The target is an acyl carrier protein from Nostocales, with this sequence: MLFWFNQSKKRDKFLQRPDMSDEEFLHGIQLSSEAARKTVKCCRTELSKSFRLSPEKLYPDDKFRDIISLPTPEWDMMDLLFPLEEALGIGIDEEQVPDWTGKTVTLGGWIVDFLSRPATTIAIKECGDN

The starting binder is an antibody Fv: VH: DVKLQESGGGSVKLGGSLKLSCVVSGFTFGNYTMSWVRQTPEKRLELVAVIGMFGSRTYYPDNVKGRFTISRDNAENTLYLQMSSLKSEDTALYYCARNTLTSRSLDYWGQGTSVTVSS VL: DIQLTQSPASLAVSLGQRATISCRASQSVIYYRKNLLHWYQHKPGQPPKLLIKYASTLESGVPARFSGSGSGTDFTLNIHPVEEEDTATYYCQHYYNYPMTFGGGTKLEIK

This is the structural model for those sequences.
């Protein structure tokens, strides 16, 4: 009974708050690049599909583990990473994936860390080079 | 250095029970899906169980479902396999393995622990 | 379940020659334009070792004499030139969906 009540409150925490646009999200993490826009949109879209949320209800300060611990059918990190590879037009290797289950890791923080990793920066630049 | 070490294997009679353990180090255990894979006497590799990062999502092939339970203790860096109602076809070398984040492959394996089921 | 059929079940190859191992999937294993098919080497007395992921990408530290090819349902592992240390059983594995499955294995011996 108490466990069920706590699971319902976790989902309601996301669903019962104001909408946040992708631009507001990007402002909150102080990024404006096209890669950042694609990453924010992809992460919010795919996590919402996987965990029955709405993209507009995912905020930069949300704990990543609070999202991915919600009840869902089979899911693993590749269900986020493969769409992200397609959205960015790059490959993503193990070294590019930040810690995502730590108690202090936020969705916004994870995105900033991912985009700042040298291998990711190089891959995005090579994709866009003339 | 990534290390996985299985233990708890041994000989057991038909219908018996056994609990395997796998202690891990060298990586953030809580970030990874983990698997048990066994090698049969015929040298075939078979998935036995998969467990998600928080321990709530599990998968079992039909031939072990209802008899085997995978679990994990992230604070103790330990993966478990509780085996019950053991059959002769469960005789195998049991490996724990780490699922990769990016390729759905098994990049690190332990040395294995042997389970023999006899009549 | 997706079945992986390996051939041959065993082969013996002279030092310096080419070993060719086949893996066929009962359905396509392509997910987001990647082949979720991987190859493992299992030497006696050692745990299995991941050699190749995504059909053709060598793991770090794997010698260049190993190569993988194929797409969709038909895949090949090549070893050229074969060396004595390559004596092992080789397995293909998919994880396109649950459950992951392995091929039956191919035992390589040096004659």
């Amino acid at each position: 009974m108490l466990f069920w009540f706590n699971q319902s409150k976790k989902r309601d925490k996301f669903l019962q708050r104001p909408d946040m646009s992708d631009e507001e999200f990007l402002h909150g993490i102080q990024l404006s690049s096209e890669a950042a826009r694609k990453t924010v949109k992809c992460c919010r879209t795919e996590l919402s599909k996987s965990f029955r949320l709405s993209p507009e209800k995912l905020y930069p300060d949300d704990k990543f583990r609070d999202i991915i611990s919600l009840p869902t059918p089979e899911w693993d990190m590749m269900d986020l990473l493969f769409p992200l590879e397609e959205a960015l037009g790059i490959g993503i290797d193990e070294e590019q994936v930040p810690d995502w289950t730590g108690k202090t890791v936020t969705l916004g923080g994870w995105i900033v860390d991912f985009l700042s990793r040298p291998a990711t920066t190089i891959a995005i630049k090579e994709c866009g080079d003339n | 250095d990534v290390k996985l070490q299985e233990s708890g294997g041994g000989s057991v009679k038909l219908g018996g029970s056994l609990k395997l353990s796998c202690v891990v180090s060298g990586f953030t255990f809580g970030n990874y899906t983990m698997s048990w894979v066994r090698q049969t006497p015929e040298k075939r590799l078979e998935l036995v169980a998969v467990i998600g990062m928080f321990g709530s999502r599990t998968y079992y092939p039909d031939n072990v479902k209802g008899r085997f339970t995978i679990s994990r203790d992230n604070a103790e860096n330990t993966l478990y396999l509780q085996m019950s109602s053991l059959k002769s076809e469960d005789t195998a070398l049991y490996y724990c393995a780490r699922n990769t984040l990016t390729s759905r492959s098994l990049d690190y394996w332990g040395q294995g622990t042997s389970v023999t089921v006899s009549s | 379940d997706i079945q992986l059929t390996q051939s041959p079940a065993s082969l013996a190859v002279s030092l310096g020659q080419r070993a060719t191992i086949s893996c066929r999937a009962s359905q396509s294993v392509i997910y987001y334009r990647k082949n979720l098919l991987h190859w493992y080497q299992h030497k006696p007395g050692q745990p299995p070792k991941l050699l190749i992921k995504y059909a053709s990408t060598l793991e770090s530290g794997v010698p260049a004499r190993f190569s993988g090819s194929g797409s969709g349902t038909d895949f090949t592992l090549n070893i050229h030139p074969v060396e004595e240390e390559d004596t092992a059983t080789y397995y293909c594995q998919h994880y396109y969906n649950y459950p992951m499955t392995f091929g039956g294995g191919t035992k390589l011996e040096i004659k």

Binder residues carry a VH or VL prefix, and all others belong to the target. Numbering is sequential along each chain, rather than following an antibody scheme. Each effect described comes from rating a modelled interface, so both structures and outcomes are computed, not measured.

The site mixes exposed hydrophobic side chains with many acidic ones. CDR-H2 lies against target I68, W75 and W100, while CDR-H1 hydrogen-bonds to D99 and T101. CDR-H3 reaches target E94 and V97 as well as D76 and M78. CDR-L1 gathers around target F82 and forms salt bridges with E85 and E86. Each candidate is compared with the reference, the best design so far, beginning with the starting Fv.

## Candidate 1: VH F54→L + VL Y96→R

VH F54, in CDR-H2, rests against target R65, I68, S69 and T101, whereas VL Y96, in CDR-L3, has no lasting contact with the target. The pair of edits is predicted to be helpful, and this candidate becomes the reference.

VH L54 keeps a smaller footprint, on I68 and S69, and VL R96 also stays off the target. Leucine may fit this patch more easily than a rigid ring, or the added positive charge may suit the acidic surface. The two effects cannot be separated.

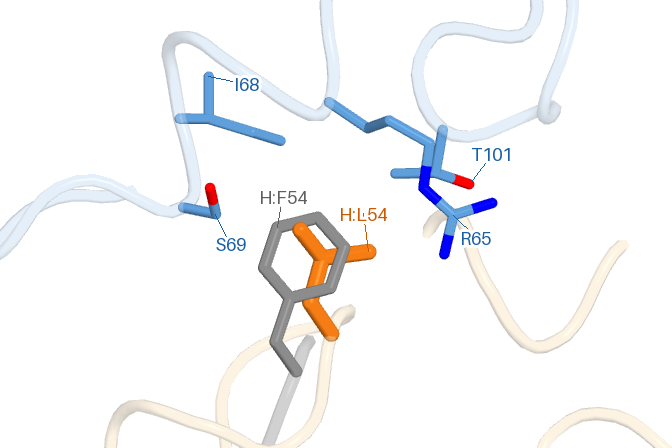
VH F54→L beside target R65, I68, S69 and T101, with the old side chain gray, the new one orange and target residues blue. Each close-up shows one of several predicted models, with close polar atoms joined by dashes; the discussion ignores those that don't recur across predictions.

## Candidate 2: VH S56→D + VL Y95→G

Neither VH S56 in CDR-H2 nor VL Y95 in CDR-L3 touches the target consistently. The candidate is predicted to bind better, so both edits join the reference.

VH D56 grazes target I68 and S69, and VL G95 grazes M78. Elsewhere, VH L101 gains a backbone-to-backbone hydrogen bond with M78 and VL Y98 bonds to D76, while VH T102 stops packing against E94 and VH R104 loses its salt bridge to D79. Removing the tyrosine may let neighbouring loops settle differently, though either edit could be responsible.

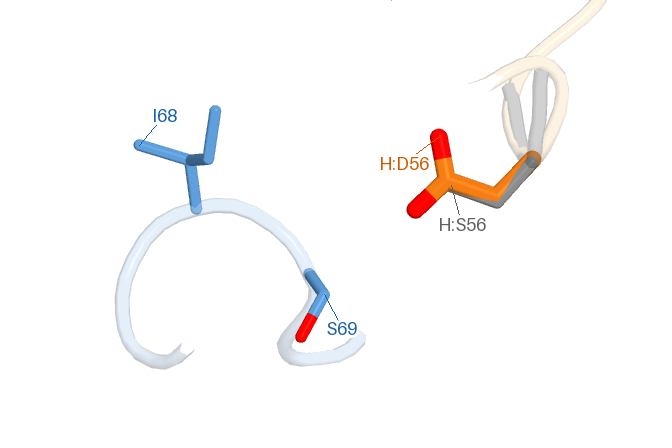
VH S56→D with target I68 and S69.

## Candidate 3: VH M53→P

VH M53, in CDR-H2, lies against target W75 and W100. Proline is predicted to be helpful here and is carried forward in the reference.

VH P53 keeps W100 and trades W75 for T101, while VH L54 leaves S69. This lone edit earns the credit. Proline restricts the backbone and often sits well against aromatic rings, so it probably steadies the loop against W100.

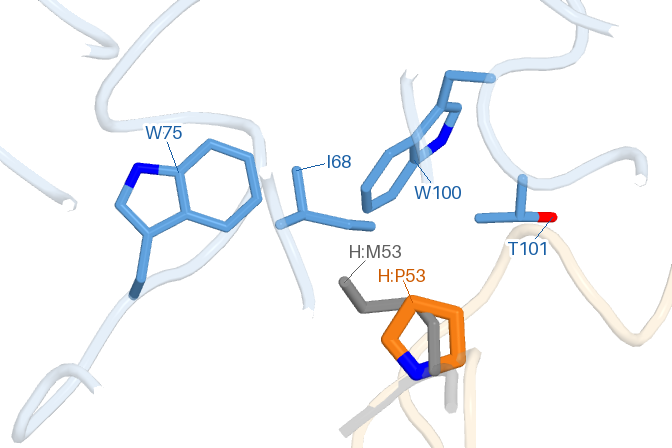
VH M53→P among target I68, W75, W100 and T101.

## Candidate 4: VH P53→Q + VL K34→T

VH P53 contacts target W100 and T101. VL K34, in CDR-L1, leans on F82 and forms a salt bridge with E85. Predicted binding is far worse, and the reference stands.

VH Q53 touches the same residues as the proline. VL T34 keeps F82 but cannot make the salt bridge, and VL L36 loses contact with M78. A looser CDR-H2, the missing charge pair, or both could explain the large drop.

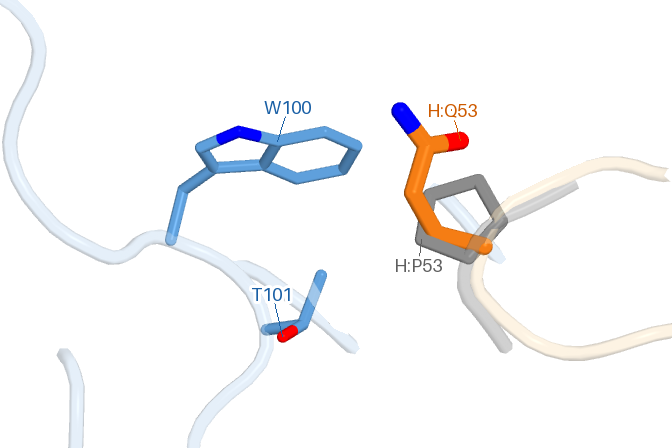
VH P53→Q next to target W100 and T101.

## Candidate 5: VH T58→I

VH T58 sits in CDR-H2 without a stable target contact. The edit is predicted to be harmless but brings no gain, so it is not kept.

VH I58 is no more engaged, which probably explains why trading a polar side chain for a hydrophobic one matters so little.

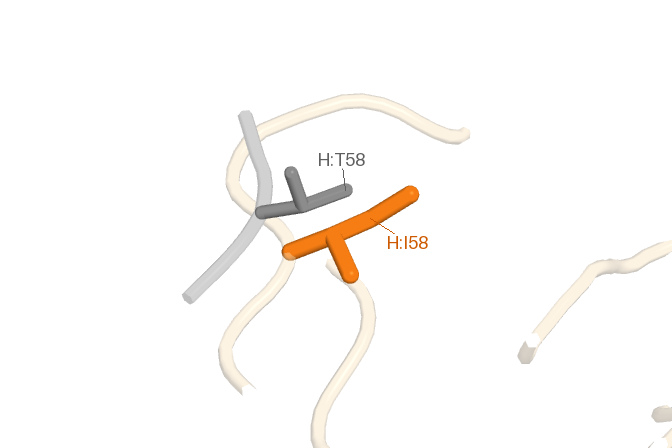
VH T58→I, with no target residue near enough to draw.

## Candidate 6: VH T102→K + VL R33→Y

VH T102, in CDR-H3, hydrogen-bonds to target E94 through both backbone and side chain. VL R33, in CDR-L1, pairs with E86. Predicted binding is about the same, leaving the reference unchanged.

VH K102 keeps the backbone bond, lies along L81, F82 and E94, bonds to the I92 backbone and forms a salt bridge with E85. VL Y33 also bonds to E85, but VL K34 loses its bridge there and VL L36 leaves F82. The new interactions seem to replace old ones without adding to them.

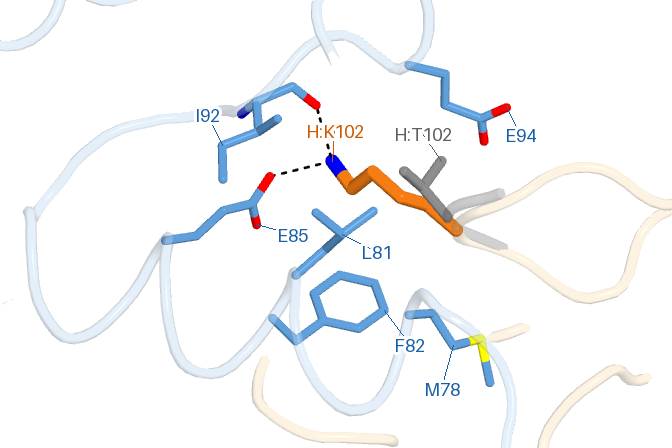
VH T102→K amid target L81, F82, E85, I92 and E94.

## Candidate 7: VL Y31→Q + VL Y32→N

In CDR-L1, VL Y31 covers target M78 and F82 and hydrogen-bonds to D79, while VL Y32 covers F82, P83 and E86. Replacing both is predicted to be harmless, and the reference keeps its tyrosines.

Both new residues still touch F82, and VL N32 bonds to E85 and the F82 backbone. VH T100 picks up E94, although VH L101 loses its bond to M78. The new hydrogen bonds may compensate for the lost aromatic surface.

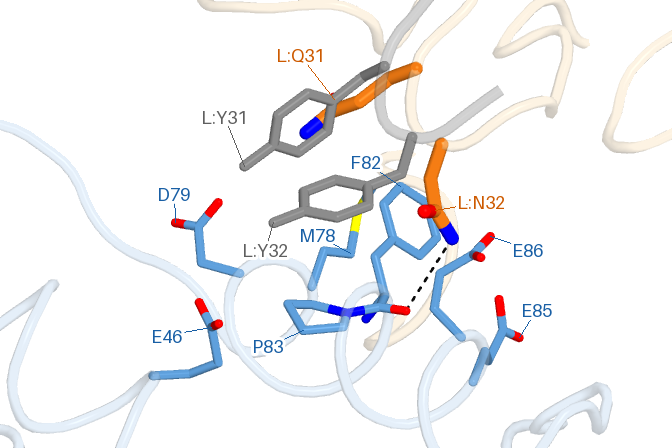
VL Y31→Q + VL Y32→N facing target M78, D79, F82, P83, E85 and E86.

## Candidate 8: VH L101→W + VL Y31→I

VH L101, in CDR-H3, nestles against target E94 and V97, and its backbone bonds to M78 and E94. VL Y31 contacts M78, D79 and F82. This combination is predicted to be harmful and is dropped.

VH W101 reaches W100 but gives up the M78 bond, and VH T102 loses its side-chain bond to E94. VL I31 only brushes M78, while VL Y32 shifts from E86 toward M78 and D79. The bulky indole may displace CDR-H3, though the rearranged CDR-L1 could also contribute.

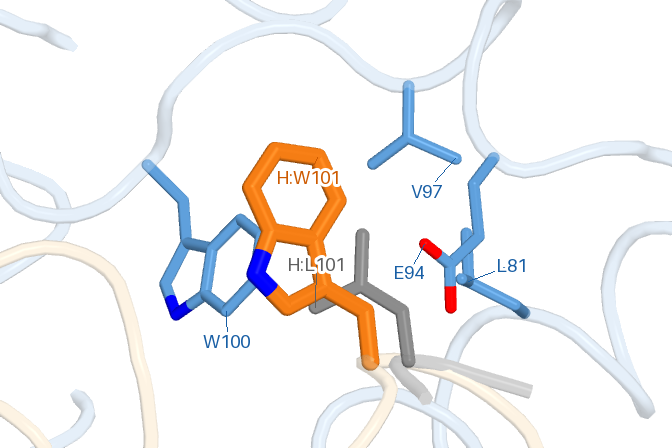
VH L101→W with target L81, E94, V97 and W100.

## Candidate 9: VH R104→H

VH R104, in CDR-H3, forms a salt bridge with target D76 and rests on M78. Histidine is predicted to make little difference, so arginine stays.

VH H104 hydrogen-bonds to D76 and lies against both D76 and M78. A polar partner for the aspartate appears sufficient here, even without a full positive charge.

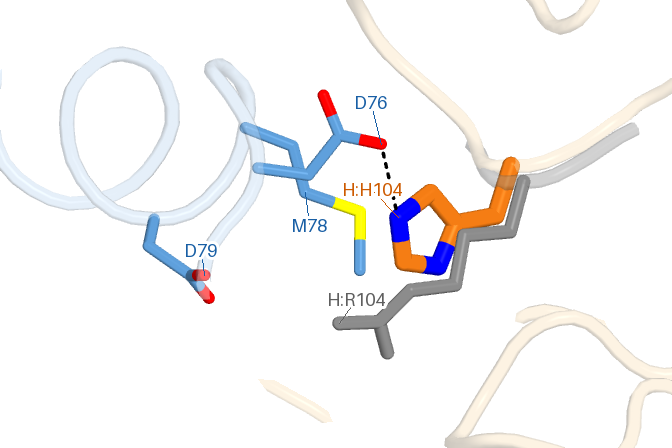
VH R104→H near target D76, M78 and D79.

## Candidate 10: VH N31→L + VL R33→N

VH N31, in CDR-H1, touches target D99 and hydrogen-bonds to T101, and VL R33 has its salt bridge to E86. Together the edits are predicted to be neutral, and neither is retained.

VH L31 keeps only D99, and VL N33 meets E86 with a hydrogen bond. VH D56 and VH R57 gain bonds to S69 and the T72 backbone, respectively, while CDR-H3 loses some backbone bonding and its V97 contact. Gains in one loop plausibly offset losses in the others.

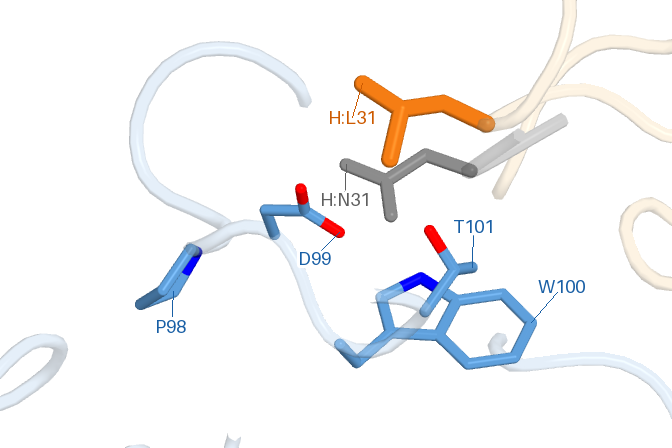
VH N31→L alongside target P98, D99, W100 and T101.

## Candidate 11: VH Y32→W + VH R57→T

VH Y32, in CDR-H1, just reaches target E94. VH R57, in CDR-H2, hydrogen-bonds to the backbone of I68 and L70. The candidate is predicted to bind much worse and is set aside.

VH W32 makes fuller contact with E94, but VH T57 only skims T72, and VL L36 loses M78. Threonine is probably too short to replace arginine as a donor to the target's backbone carbonyls. Crowding by the tryptophan cannot be excluded.

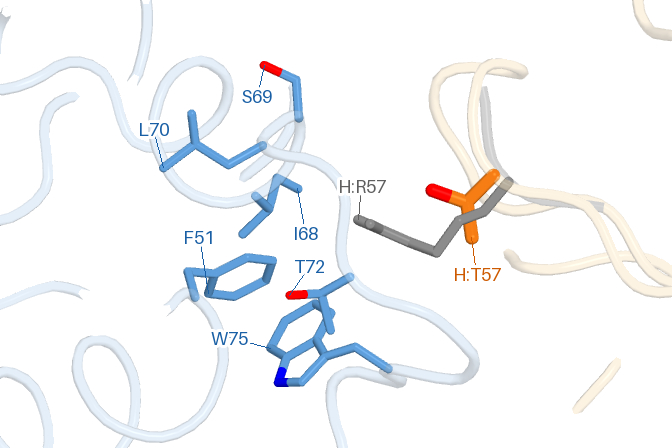
VH R57→T with target I68, S69, L70, T72 and W75.

## Candidate 12: VH L101→Y + VL Y31→Q

VH L101 engages target M78, E94 and V97, and VL Y31 engages M78, D79 and F82. The prediction is for worse binding, so the reference holds.

VH Y101 preserves the leucine's contacts, which therefore do not explain the decline. VL Q31 is left with marginal contacts, VL Y32 moves from E86 toward M78 and D79, and VL L36 leaves M78. Since VL Q31 is tolerated in candidate 7, suspicion falls on the larger ring of VH Y101, although the glutamine has a different neighbour there.

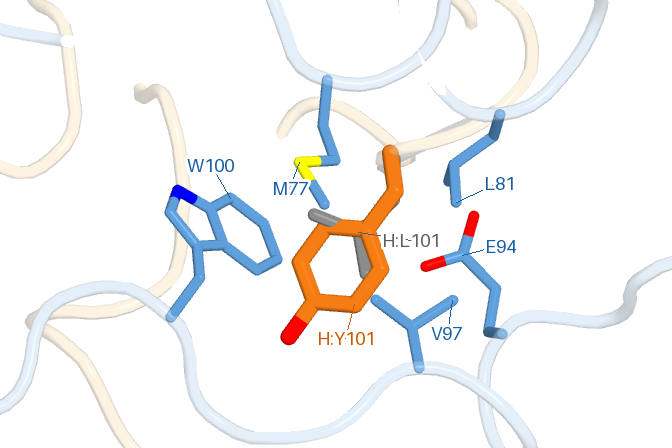
VH L101→Y among target M77, L81, E94, V97 and W100.

## Candidate 13: VL R33→Q

VL R33 pairs its charge with target E86. Glutamine is predicted to be harmless, though it is not adopted.

VL Q33 hardly reaches E86. With no accompanying edit to compensate, this suggests the salt bridge contributes little, consistent with candidates 6 and 10. Surface charge pairs often gain little over contact with water.

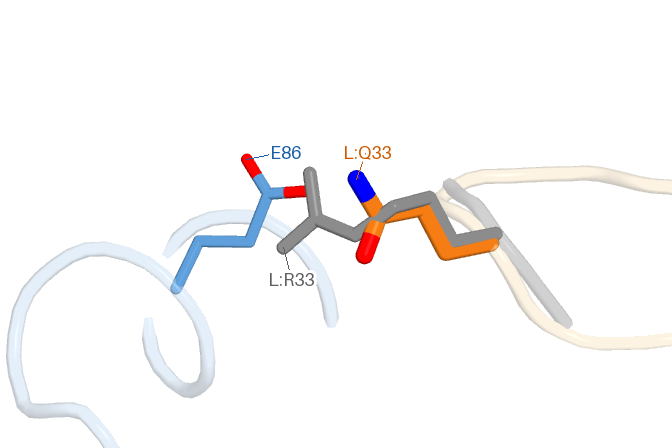
VL R33→Q opposite target E86.

## Candidate 14: VH D56→S + VH L101→Y

VH D56 lightly touches target S69, and VH L101 contacts M78, E94 and V97. The edits are predicted to be harmful together, and both are discarded.

The restored VH S56 has no persistent contact. VH Y101 adds W100 but loses its backbone bond to E94, as VH T102 loses its own bonds there and the acidic VH D107 comes close to that glutamate. An aromatic residue at VH 101 again accompanies a decline, suggesting excess bulk, although reversing an edit from candidate 2 may also cost something.

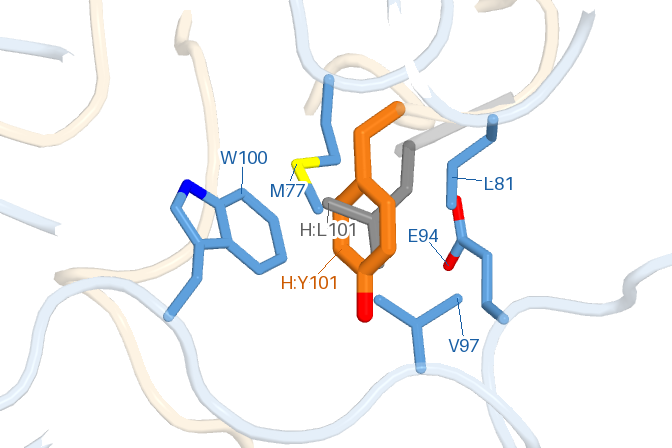
VH L101→Y shown against target M77, L81, E94, V97 and W100.

## Candidate 15: VH L101→V + VL Y32→F

The VH L101 side chain sits against target E94 and V97, and VL Y32 against F82, P83 and E86. This candidate is predicted to bind about as well as the reference, which it does not replace.

VH V101 packs against M77 instead and keeps the backbone bond to E94, though not the one to M78. VL F32 reproduces the tyrosine's contacts, so the hydroxyl looks dispensable. VH 101 seems to accept a smaller aliphatic residue more readily than a large aromatic one.

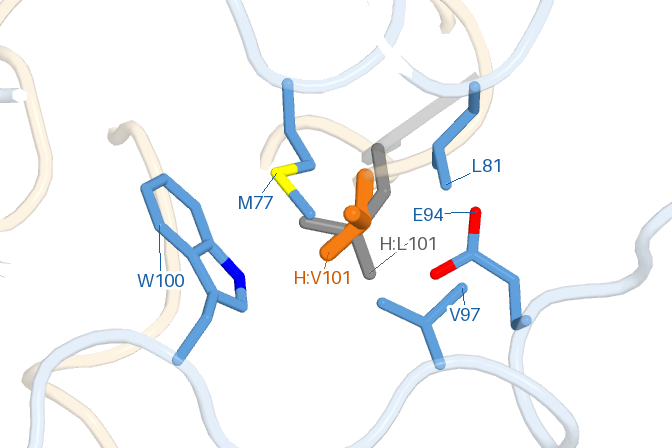
VH L101→V beside target M77, L81, E94, V97 and W100.

## Candidate 16: VH L54→G + VH T102→F

In the reference, VH L54 contacts target R65, I68 and T101, and VH T102 hydrogen-bonds to E94. Binding is predicted to worsen, and the edits are left behind.

VH G54 loses the leucine's contacts. VH F102 spreads over L81, F82, I92, D93, E94 and V97, but without the hydrogen bonds. Its broad packing apparently fails to repay the lost bonds, the vacated CDR-H2 patch, or both.

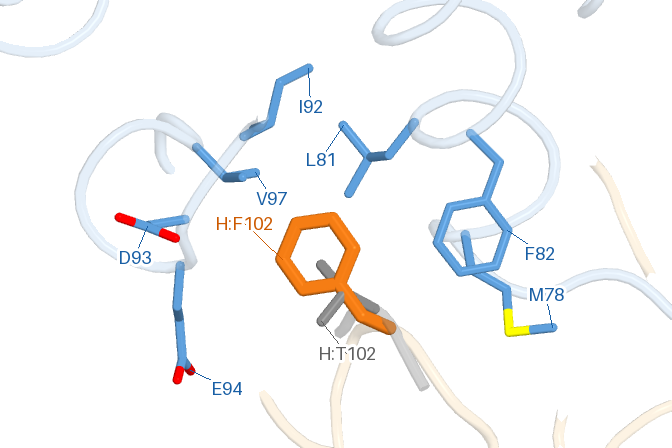
VH T102→F amid target L81, F82, I92, D93, E94 and V97.

## The final design and what the target wants

Candidate 3 is the best overall and is predicted to bind far better than the start. It carries VH F54→L + VL Y96→R + VH S56→D + VL Y95→G + VH M53→P.

Its sequence is: VH: DVKLQESGGGSVKLGGSLKLSCVVSGFTFGNYTMSWVRQTPEKRLELVAVIGPLGDRTYYPDNVKGRFTISRDNAENTLYLQMSSLKSEDTALYYCARNTLTSRSLDYWGQGTSVTVSS VL: DIQLTQSPASLAVSLGQRATISCRASQSVIYYRKNLLHWYQHKPGQPPKLLIKYASTLESGVPARFSGSGSGTDFTLNIHPVEEEDTATYYCQHGRNYPMTFGGGTKLEIK

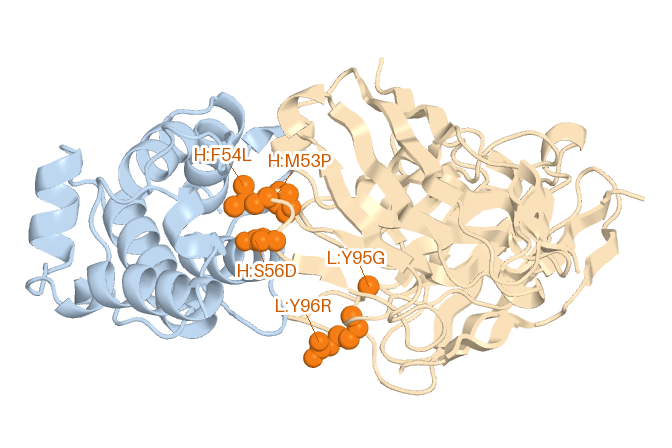
The whole final complex, with the target pale blue, the binder pale orange and side chains that differ from the start as orange spheres.

In CDR-H2, the predictions favor proline at VH 53 against target W100 and T101, the only gain traced to a single edit. Paired edits also support leucine at VH 54 against I68, and a long hydrogen-bond donor such as VH R57 for the backbone of I68 and L70. VH D56, VL G95 and VL R96 belong to helpful pairs but make little direct contact, so their individual roles remain uncertain.

In CDR-H3, the predictions favor a modest aliphatic side chain at VH 101, hydrogen bonding from VH 101 and VH 102 to target E94, and a polar partner for D76 at VH 104. In CDR-L1, they favor keeping F82 covered, with either aromatic residues or the tested amide pair at VL 31 and VL 32, and keeping a positive partner such as VL K34 for E85. VL 33 and VH 58 tolerate the changes tried.

The changes to avoid, each seen only alongside another edit, are large aromatics at VH 101, glycine at VH 54 with phenylalanine at VH 102, and above all the pairs that remove VH P53 with VL K34, or VH R57 with VH Y32. At this site, extra contacts bring no predicted gain when they merely displace existing ones.